# Designing a minibinder against a transglutaminase-like protein

The target is a transglutaminase-like domain-containing protein from Enterobacterales.

Target sequence: MKNLINDVATEARALLNGILADCDTDDTTGTCLFASLLLARLAHSKGLLAVIRGGDGKADGGLFTIHGGYGHYWCEISINDELHIVDISADQFGFEGVIVKSINEAEGWPRYIPGNQDVVNAGVEELFNHGY

Starting binder: NNLPKLQRIYIKARRAGITDREKLRAKIRELVAEQKALDPDFTEPDDEVIDALVFLVLRSNRNPHQ

Every structure and every effect on binding described here is a computational prediction, not a laboratory measurement.

## Round 1: Leu53→Val

Q: In the starting design, our first baseline, Leu53 in helix 3 rests against target Phe34. What does the shorter valine do?

A: The substitution is predicted to be helpful and joins the baseline. Val53 has no steady target partner, but binder Leu6 now meets target Phe34. The smaller side chain may let helix 1 settle against that ring.

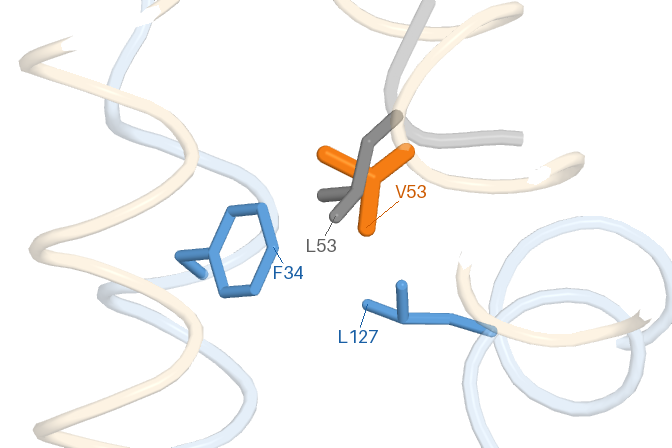
Leu53→Val, with the old side chain in gray, the new one in orange, and target Phe34 and Leu127 in blue. These views use one predicted model apiece and draw its polar contacts as dashes; the discussion ignores those that don't recur across predictions.

## Round 2: Gln66→Leu

Q: The binder's C-terminal Gln66 only grazes target Gly30, Cys32, Leu33 and Tyr73. How does leucine compare?

A: It is predicted to be very helpful and is carried forward. Leu66 lies against target Gly71 and Tyr73, a patch that probably suits a nonpolar side chain better than an amide.

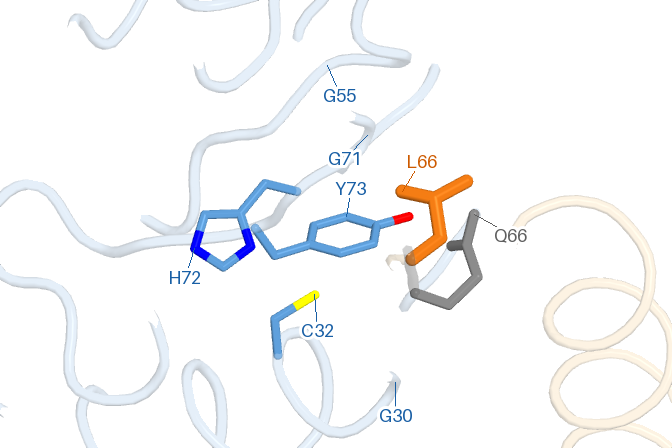
Gln66→Leu near target Gly30, Cys32, Gly71 and Tyr73.

## Round 3: Phe55→Arg

Q: Binder Phe55, in helix 3, makes no consistent contact with the target. What happens with arginine there?

A: The change is predicted to be very harmful, so the baseline stands. Arg55 forms a salt bridge with target Glu126 and binder Asn1 hydrogen-bonds to target Arg41, while binder Asp46 loses its hydrogen bond to target His130. These contacts do not readily explain the drop; perhaps phenylalanine supports the binder's own fold.

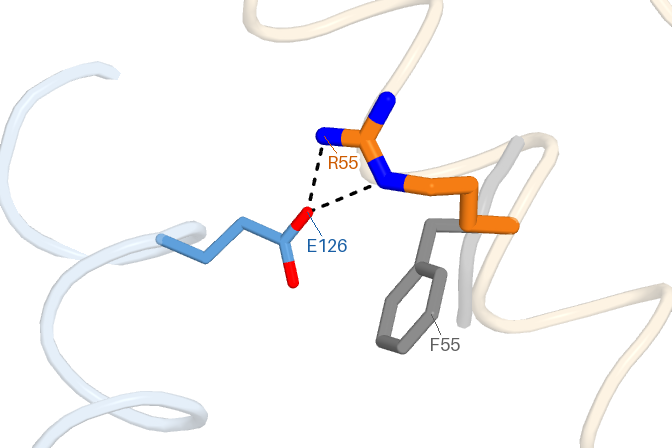
Phe55→Arg beside target Glu126.

## Round 4: Leu3→Lys, Ile11→Val and His65→Lys

Q: In binder helix 1, Leu3 touches target Phe34, Leu37, Leu38 and Tyr132, and Ile11 touches target Cys23 and Thr31. In the binder's tail, His65 meets target Tyr70 and Phe93 and hydrogen-bonds to Gln92. What if all three change?

A: Together they are predicted to be very harmful and are dropped. No reliable bound arrangement emerges. Placing charges against nonpolar surfaces is a plausible cause, but no single substitution can be blamed.

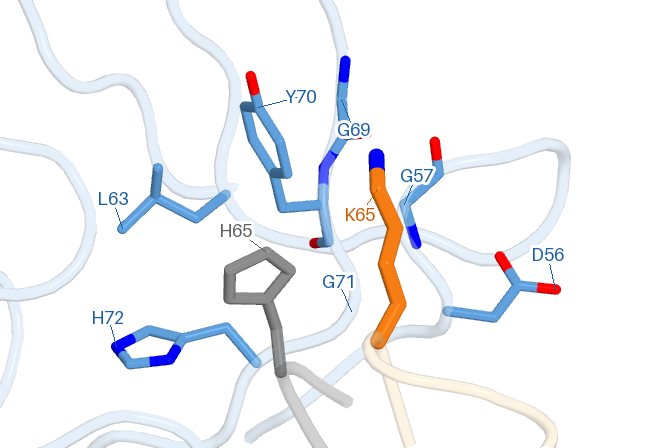
His65→Lys, laid onto the earlier pose, near target Tyr70, Gly71 and His72.

## Round 5: Asn2→Asp

Q: Binder Asn2 begins helix 1 against target Tyr132. Does a negative charge matter here?

A: It is predicted to be harmless, without a gain, so the baseline keeps asparagine. Asp2 only brushes Tyr132. Binder Arg15 trades its hydrogen bond to target Thr25 for the Cys23 backbone, and binder Asn63 bonds to the target's Asp56 backbone. These shifts may cancel out.

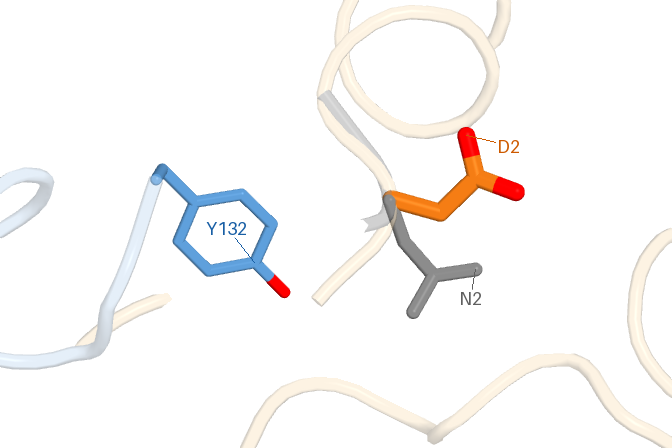
Asn2→Asp beside target Tyr132.

## Round 6: Gln7→Leu

Q: Binder Gln7, in helix 1, sits against target Ile19 and Phe34. How does leucine fare?

A: The prediction is neutral, and the baseline is unchanged. Leu7 keeps the same neighbors, suggesting that a similarly sized nonpolar chain fits equally well. Elsewhere, binder Asn1 bonds to target Arg41, binder Arg15 leaves target Thr25 for the Cys23 backbone, and binder Arg8 loses its packing against target Asp22.

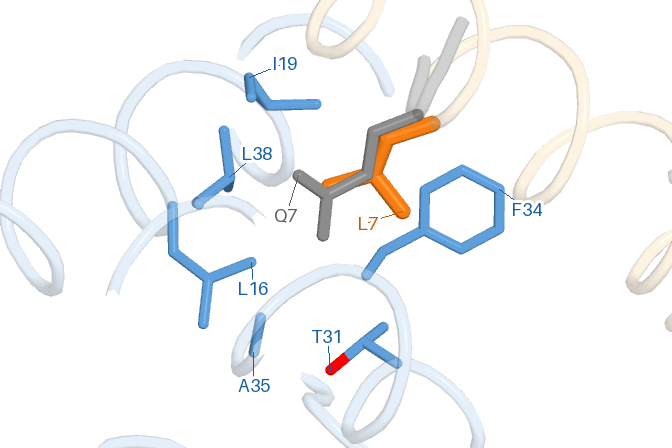
Gln7→Leu among target Leu16, Ile19, Phe34 and Leu38.

## Round 7: Arg15→Tyr, Glu48→Asn and Val49→Glu

Q: Binder Arg15, in helix 1, touches and hydrogen-bonds to target Thr25. In binder helix 3, Glu48 meets target His130, and Val49 meets target His130 and Tyr132. What comes of replacing all three?

A: The set is predicted to be very harmful and is discarded. Tyr15 preserves the Thr25 contacts, but Asn48 has no steady partner, Glu49 hardly reaches His130, and binder Asp46 loses its bond to that histidine. A loosened hold around His130 may be responsible, though the substitutions are not separated.

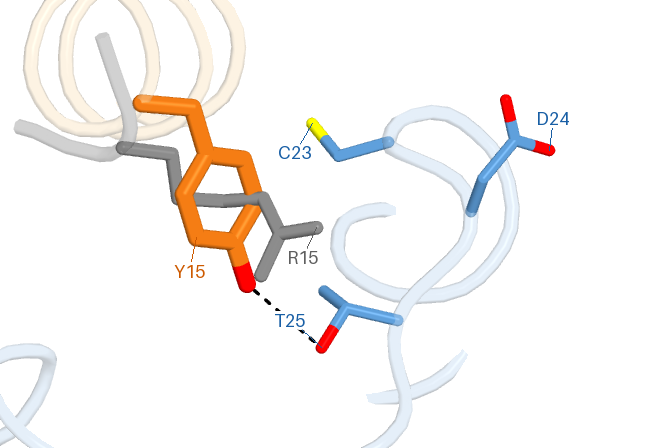
Arg15→Tyr near target Cys23, Asp24 and Thr25.

## Round 8: Gln7→Trp

Q: Return to binder Gln7, against target Ile19 and Phe34. What about tryptophan?

A: This substitution is predicted to be very harmful and is not kept. Trp7 retains those partners and adds target Leu16 and Thr31. Binder Leu56 reaches target Leu127, while binder Asp46 loses its bond to target His130. Since leucine fits here, the bulky ring may be wedging the binder out of position.

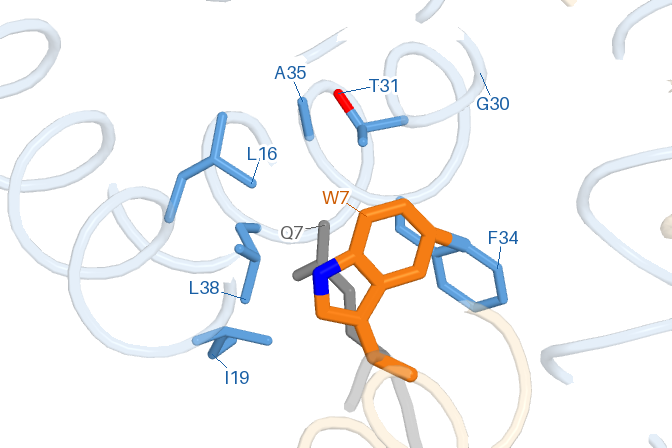
Gln7→Trp among target Leu16, Ile19, Thr31 and Phe34.

## Round 9: Ile11→Lys

Q: Binder Ile11 rests on target Cys23 and Thr31. Can lysine take its place?

A: Lysine is predicted to be very harmful, and isoleucine stays. The binder can no longer be placed with confidence, probably because burying a charge at this snug site is costly.

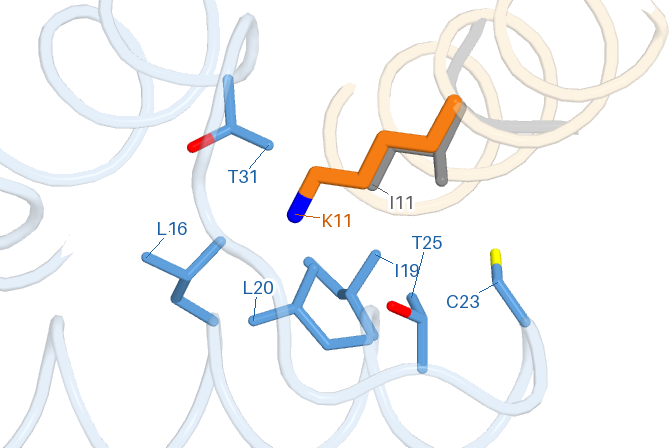
Ile11→Lys, laid onto the earlier pose, near target Ile19, Leu20, Cys23 and Thr31.

## Round 10: Arg8→Pro

Q: Binder Arg8, in helix 1, touches target Ile19, Asp22 and Cys23 and forms a salt bridge with Asp22. What does proline do?

A: Proline is predicted to be very harmful and is rejected. No dependable complex results. It cannot form the salt bridge and lacks the backbone NH that a helix needs, so both losses may contribute.

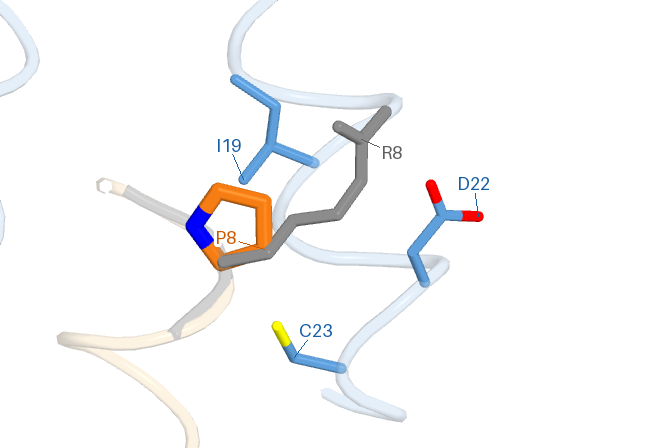
Arg8→Pro, laid onto the earlier pose, near target Ile19, Asp22 and Cys23.

## Round 11: Pro64→Ala

Q: In the binder's tail, Pro64 makes a backbone-to-backbone hydrogen bond with target Gly30. Does its ring matter?

A: Removing it is predicted to be harmless, though no improvement, so proline remains. Ala64 makes the same bond, which apparently does not depend on the ring.

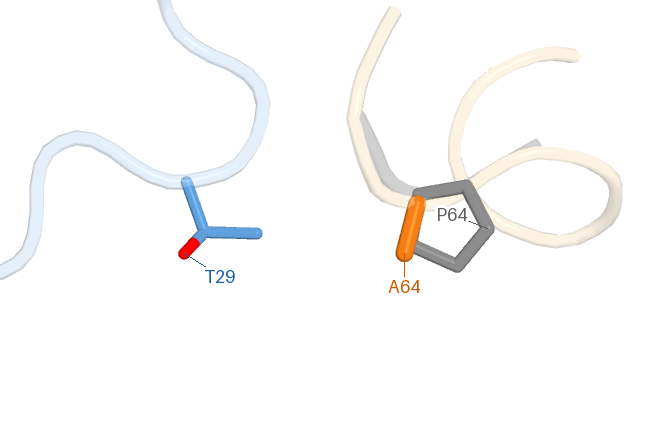
Pro64→Ala beside target Thr29.

## Round 12: Lys12→Arg

Q: Binder Lys12, in helix 1, leans on target Cys23. Is arginine any different?

A: The predicted effect is neutral, and lysine is retained. Arg12 also touches Cys23, so either long, positive side chain seems to serve.

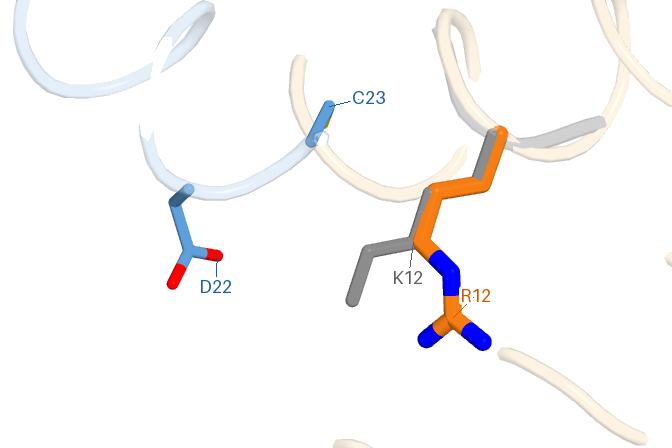
Lys12→Arg near target Asp22 and Cys23.

## Round 13: Arg14→Ala

Q: Binder Arg14, in helix 1, lies against target Thr29 and hydrogen-bonds to its backbone. What follows from trimming it to alanine?

A: Trimming is predicted to be very harmful, and the baseline holds. The binder shifts on the target, leaving Ala14 just skimming target Asp22. A long side chain may be needed to brace against the target loop around Thr29.

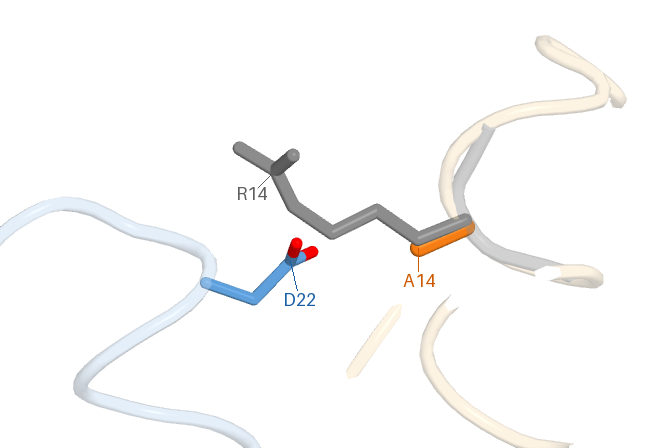
Arg14→Ala near target Asp22, with the old binder laid onto the new pose.

## Round 14: Glu48→Lys

Q: Binder Glu48 touches target His130, near target Glu126. What does reversing its charge do?

A: The reversal is predicted to be harmful and is left out. Lys48 still touches His130, binder Pro4 meets target Leu38, and binder Asn63 bonds to the target's Asp56 backbone. The contacts leave this result unexplained.

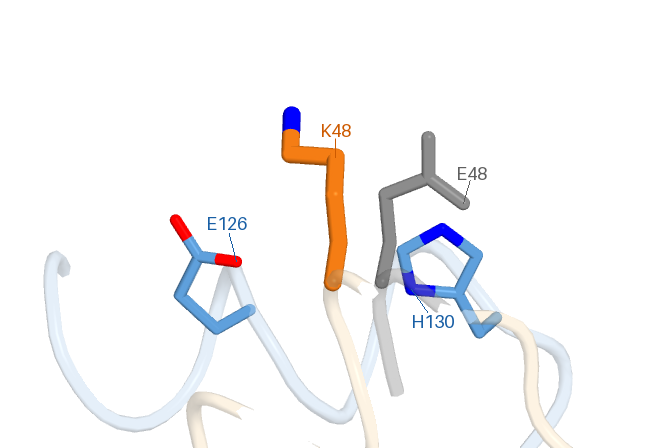
Glu48→Lys near target Glu126 and His130.

## Round 15: Leu3→Phe, Tyr10→Val and Ala52→Leu

Q: Binder Leu3 covers target Phe34, Leu37, Leu38 and Tyr132. Binder Tyr10, also in helix 1, touches target Phe34 and hydrogen-bonds to the Gly30 backbone. Binder Ala52, in helix 3, meets target Glu126. How does this reshuffling of bulk fare?

A: It is predicted to be very harmful and goes no further. The binder finds no convincing placement. Valine cannot make tyrosine's side-chain hydrogen bond, and the larger residues may crowd the interface, but their separate effects are unknown.

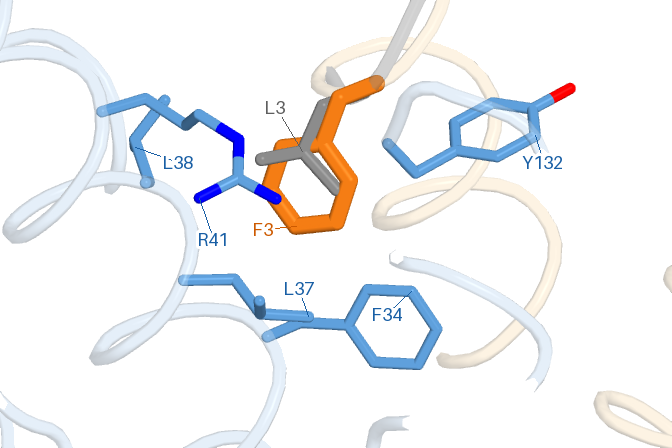
Leu3→Phe, laid onto the earlier pose, among target Phe34, Leu37, Leu38 and Tyr132.

## Round 16: Val49→Asp

Q: Binder Val49 lies against target His130 and Tyr132. How does aspartate suit those rings?

A: Aspartate is predicted to be harmful, so valine stays. Asp49 touches and hydrogen-bonds to His130 but leaves Tyr132. Binder Asp46 loses its own His130 bond, while binder Leu56 gains target Leu127. Swapping hydrogen bonds probably fails to repay the lost nonpolar contact.

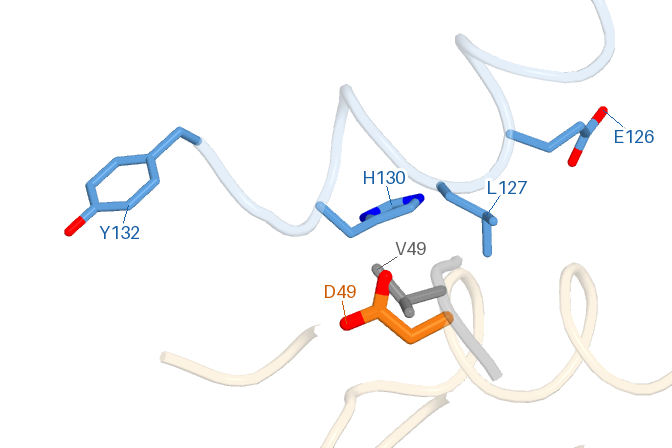
Val49→Asp near target Leu127, His130 and Tyr132.

## Round 17: Gln7→Leu, Arg14→Met and Ala52→Val

Q: Binder Gln7 meets target Ile19 and Phe34, binder Arg14 holds target Thr29, and binder Ala52 touches target Glu126. What do these substitutions do together?

A: The combination is predicted to be helpful and becomes the baseline. Leu7 keeps the same partners, Met14 rests on target Gly30, and Val52 reaches target Leu127 as well as Glu126. Methionine may supply the reach that alanine lacks at position 14, and valine may add nonpolar contact. Gln7→Leu alone is neutral in round 6, but no single substitution can be credited here.

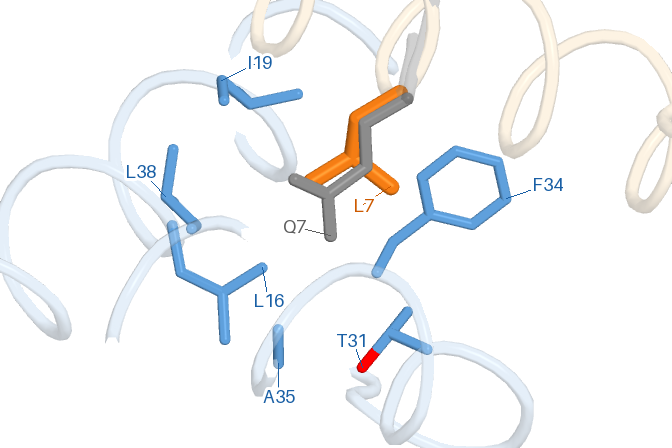
Gln7→Leu among target Ile19, Thr31, Phe34 and Leu38.

## Round 18: Glu48→Asp

Q: Binder Glu48 now touches and hydrogen-bonds to target His130, close to the like-charged target Glu126. What if it is shortened?

A: Shortening is predicted to be harmless but brings no gain, so glutamate remains. Asp48 loses His130 and stays near Glu126, while binder Leu3 gains target Arg41. This position's hold on His130 seems dispensable.

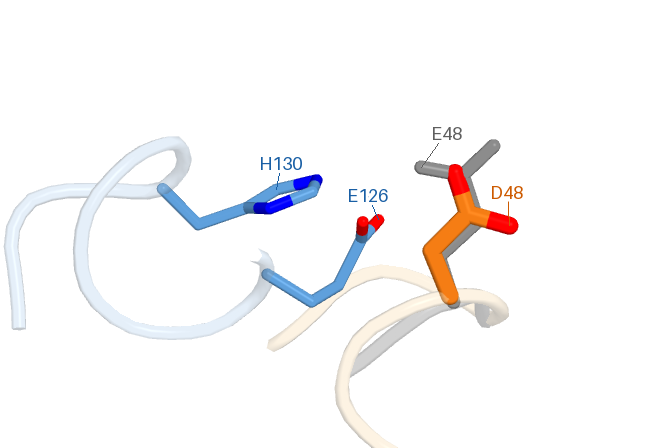
Glu48→Asp near target Glu126 and His130.

## Round 19: Glu48→Tyr

Q: With binder Glu48 still bonded to target His130 and near Glu126, what does an uncharged ring do?

A: Tyrosine is predicted to be neutral, leaving the baseline as it is. Tyr48 lies against His130 without a hydrogen bond. Binder Leu3 loses target Tyr132, and binder Asp46 its His130 bond. Relief of charge repulsion may offset these losses.

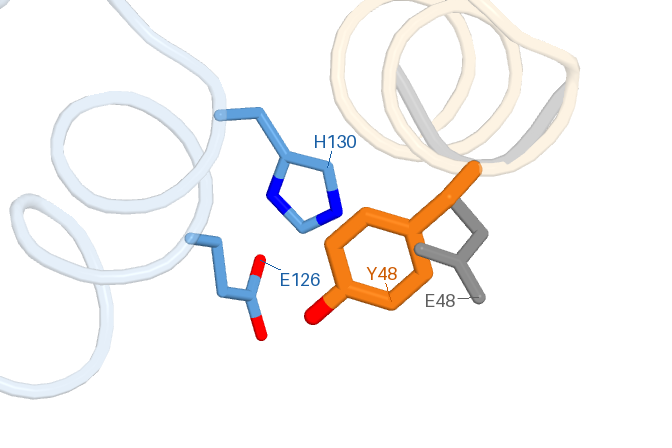
Glu48→Tyr near target Glu126 and His130.

## The best design

The round 17 design is best overall, and is predicted to bind far better than the start. It carries Gln7→Leu, Arg14→Met, Ala52→Val, Leu53→Val and Gln66→Leu.

Final binder: NNLPKLLRIYIKAMRAGITDREKLRAKIRELVAEQKALDPDFTEPDDEVIDVVVFLVLRSNRNPHL

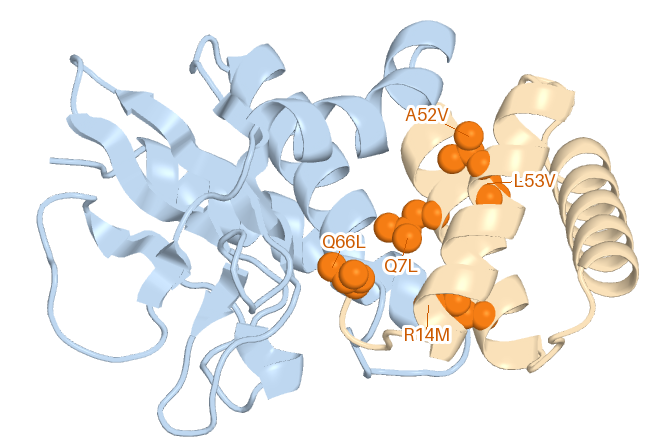
The whole final complex, with the target in pale blue, the binder in pale orange, and side chains that differ from the start as orange spheres.

## What this target wants

The predictions favor nonpolar cover for target Phe34 and its neighbors, supplied by binder Leu3, Leu6, Leu7, Tyr10 and Leu56, with Ile11 against target Cys23 and Thr31. Position 7 accepts glutamine or leucine. Polar contacts border this patch: binder Arg8 with target Asp22, binder Tyr10 with target Gly30, and binder Arg15 with target Thr25. Position 14 appears to need length more than charge.

In binder helix 3, the favored design has compact valines at 49, 52 and 53, the first two facing the target surface from Glu126 to Tyr132. In the tail, His65 meets target Tyr70, Gln92 and Phe93, and leucine at 66, against target Gly71 and Tyr73, gives the largest predicted gain. Binder positions 2, 12 and 64 tolerate the substitutions tried, and 48 accepts aspartate or tyrosine.

The predictions disfavor lysine at binder positions 11 and 48, aspartate at 49, arginine at 55, tryptophan at 7, proline at 8 and alanine at 14. An added salt bridge or broader contact is not enough by itself to improve predicted binding.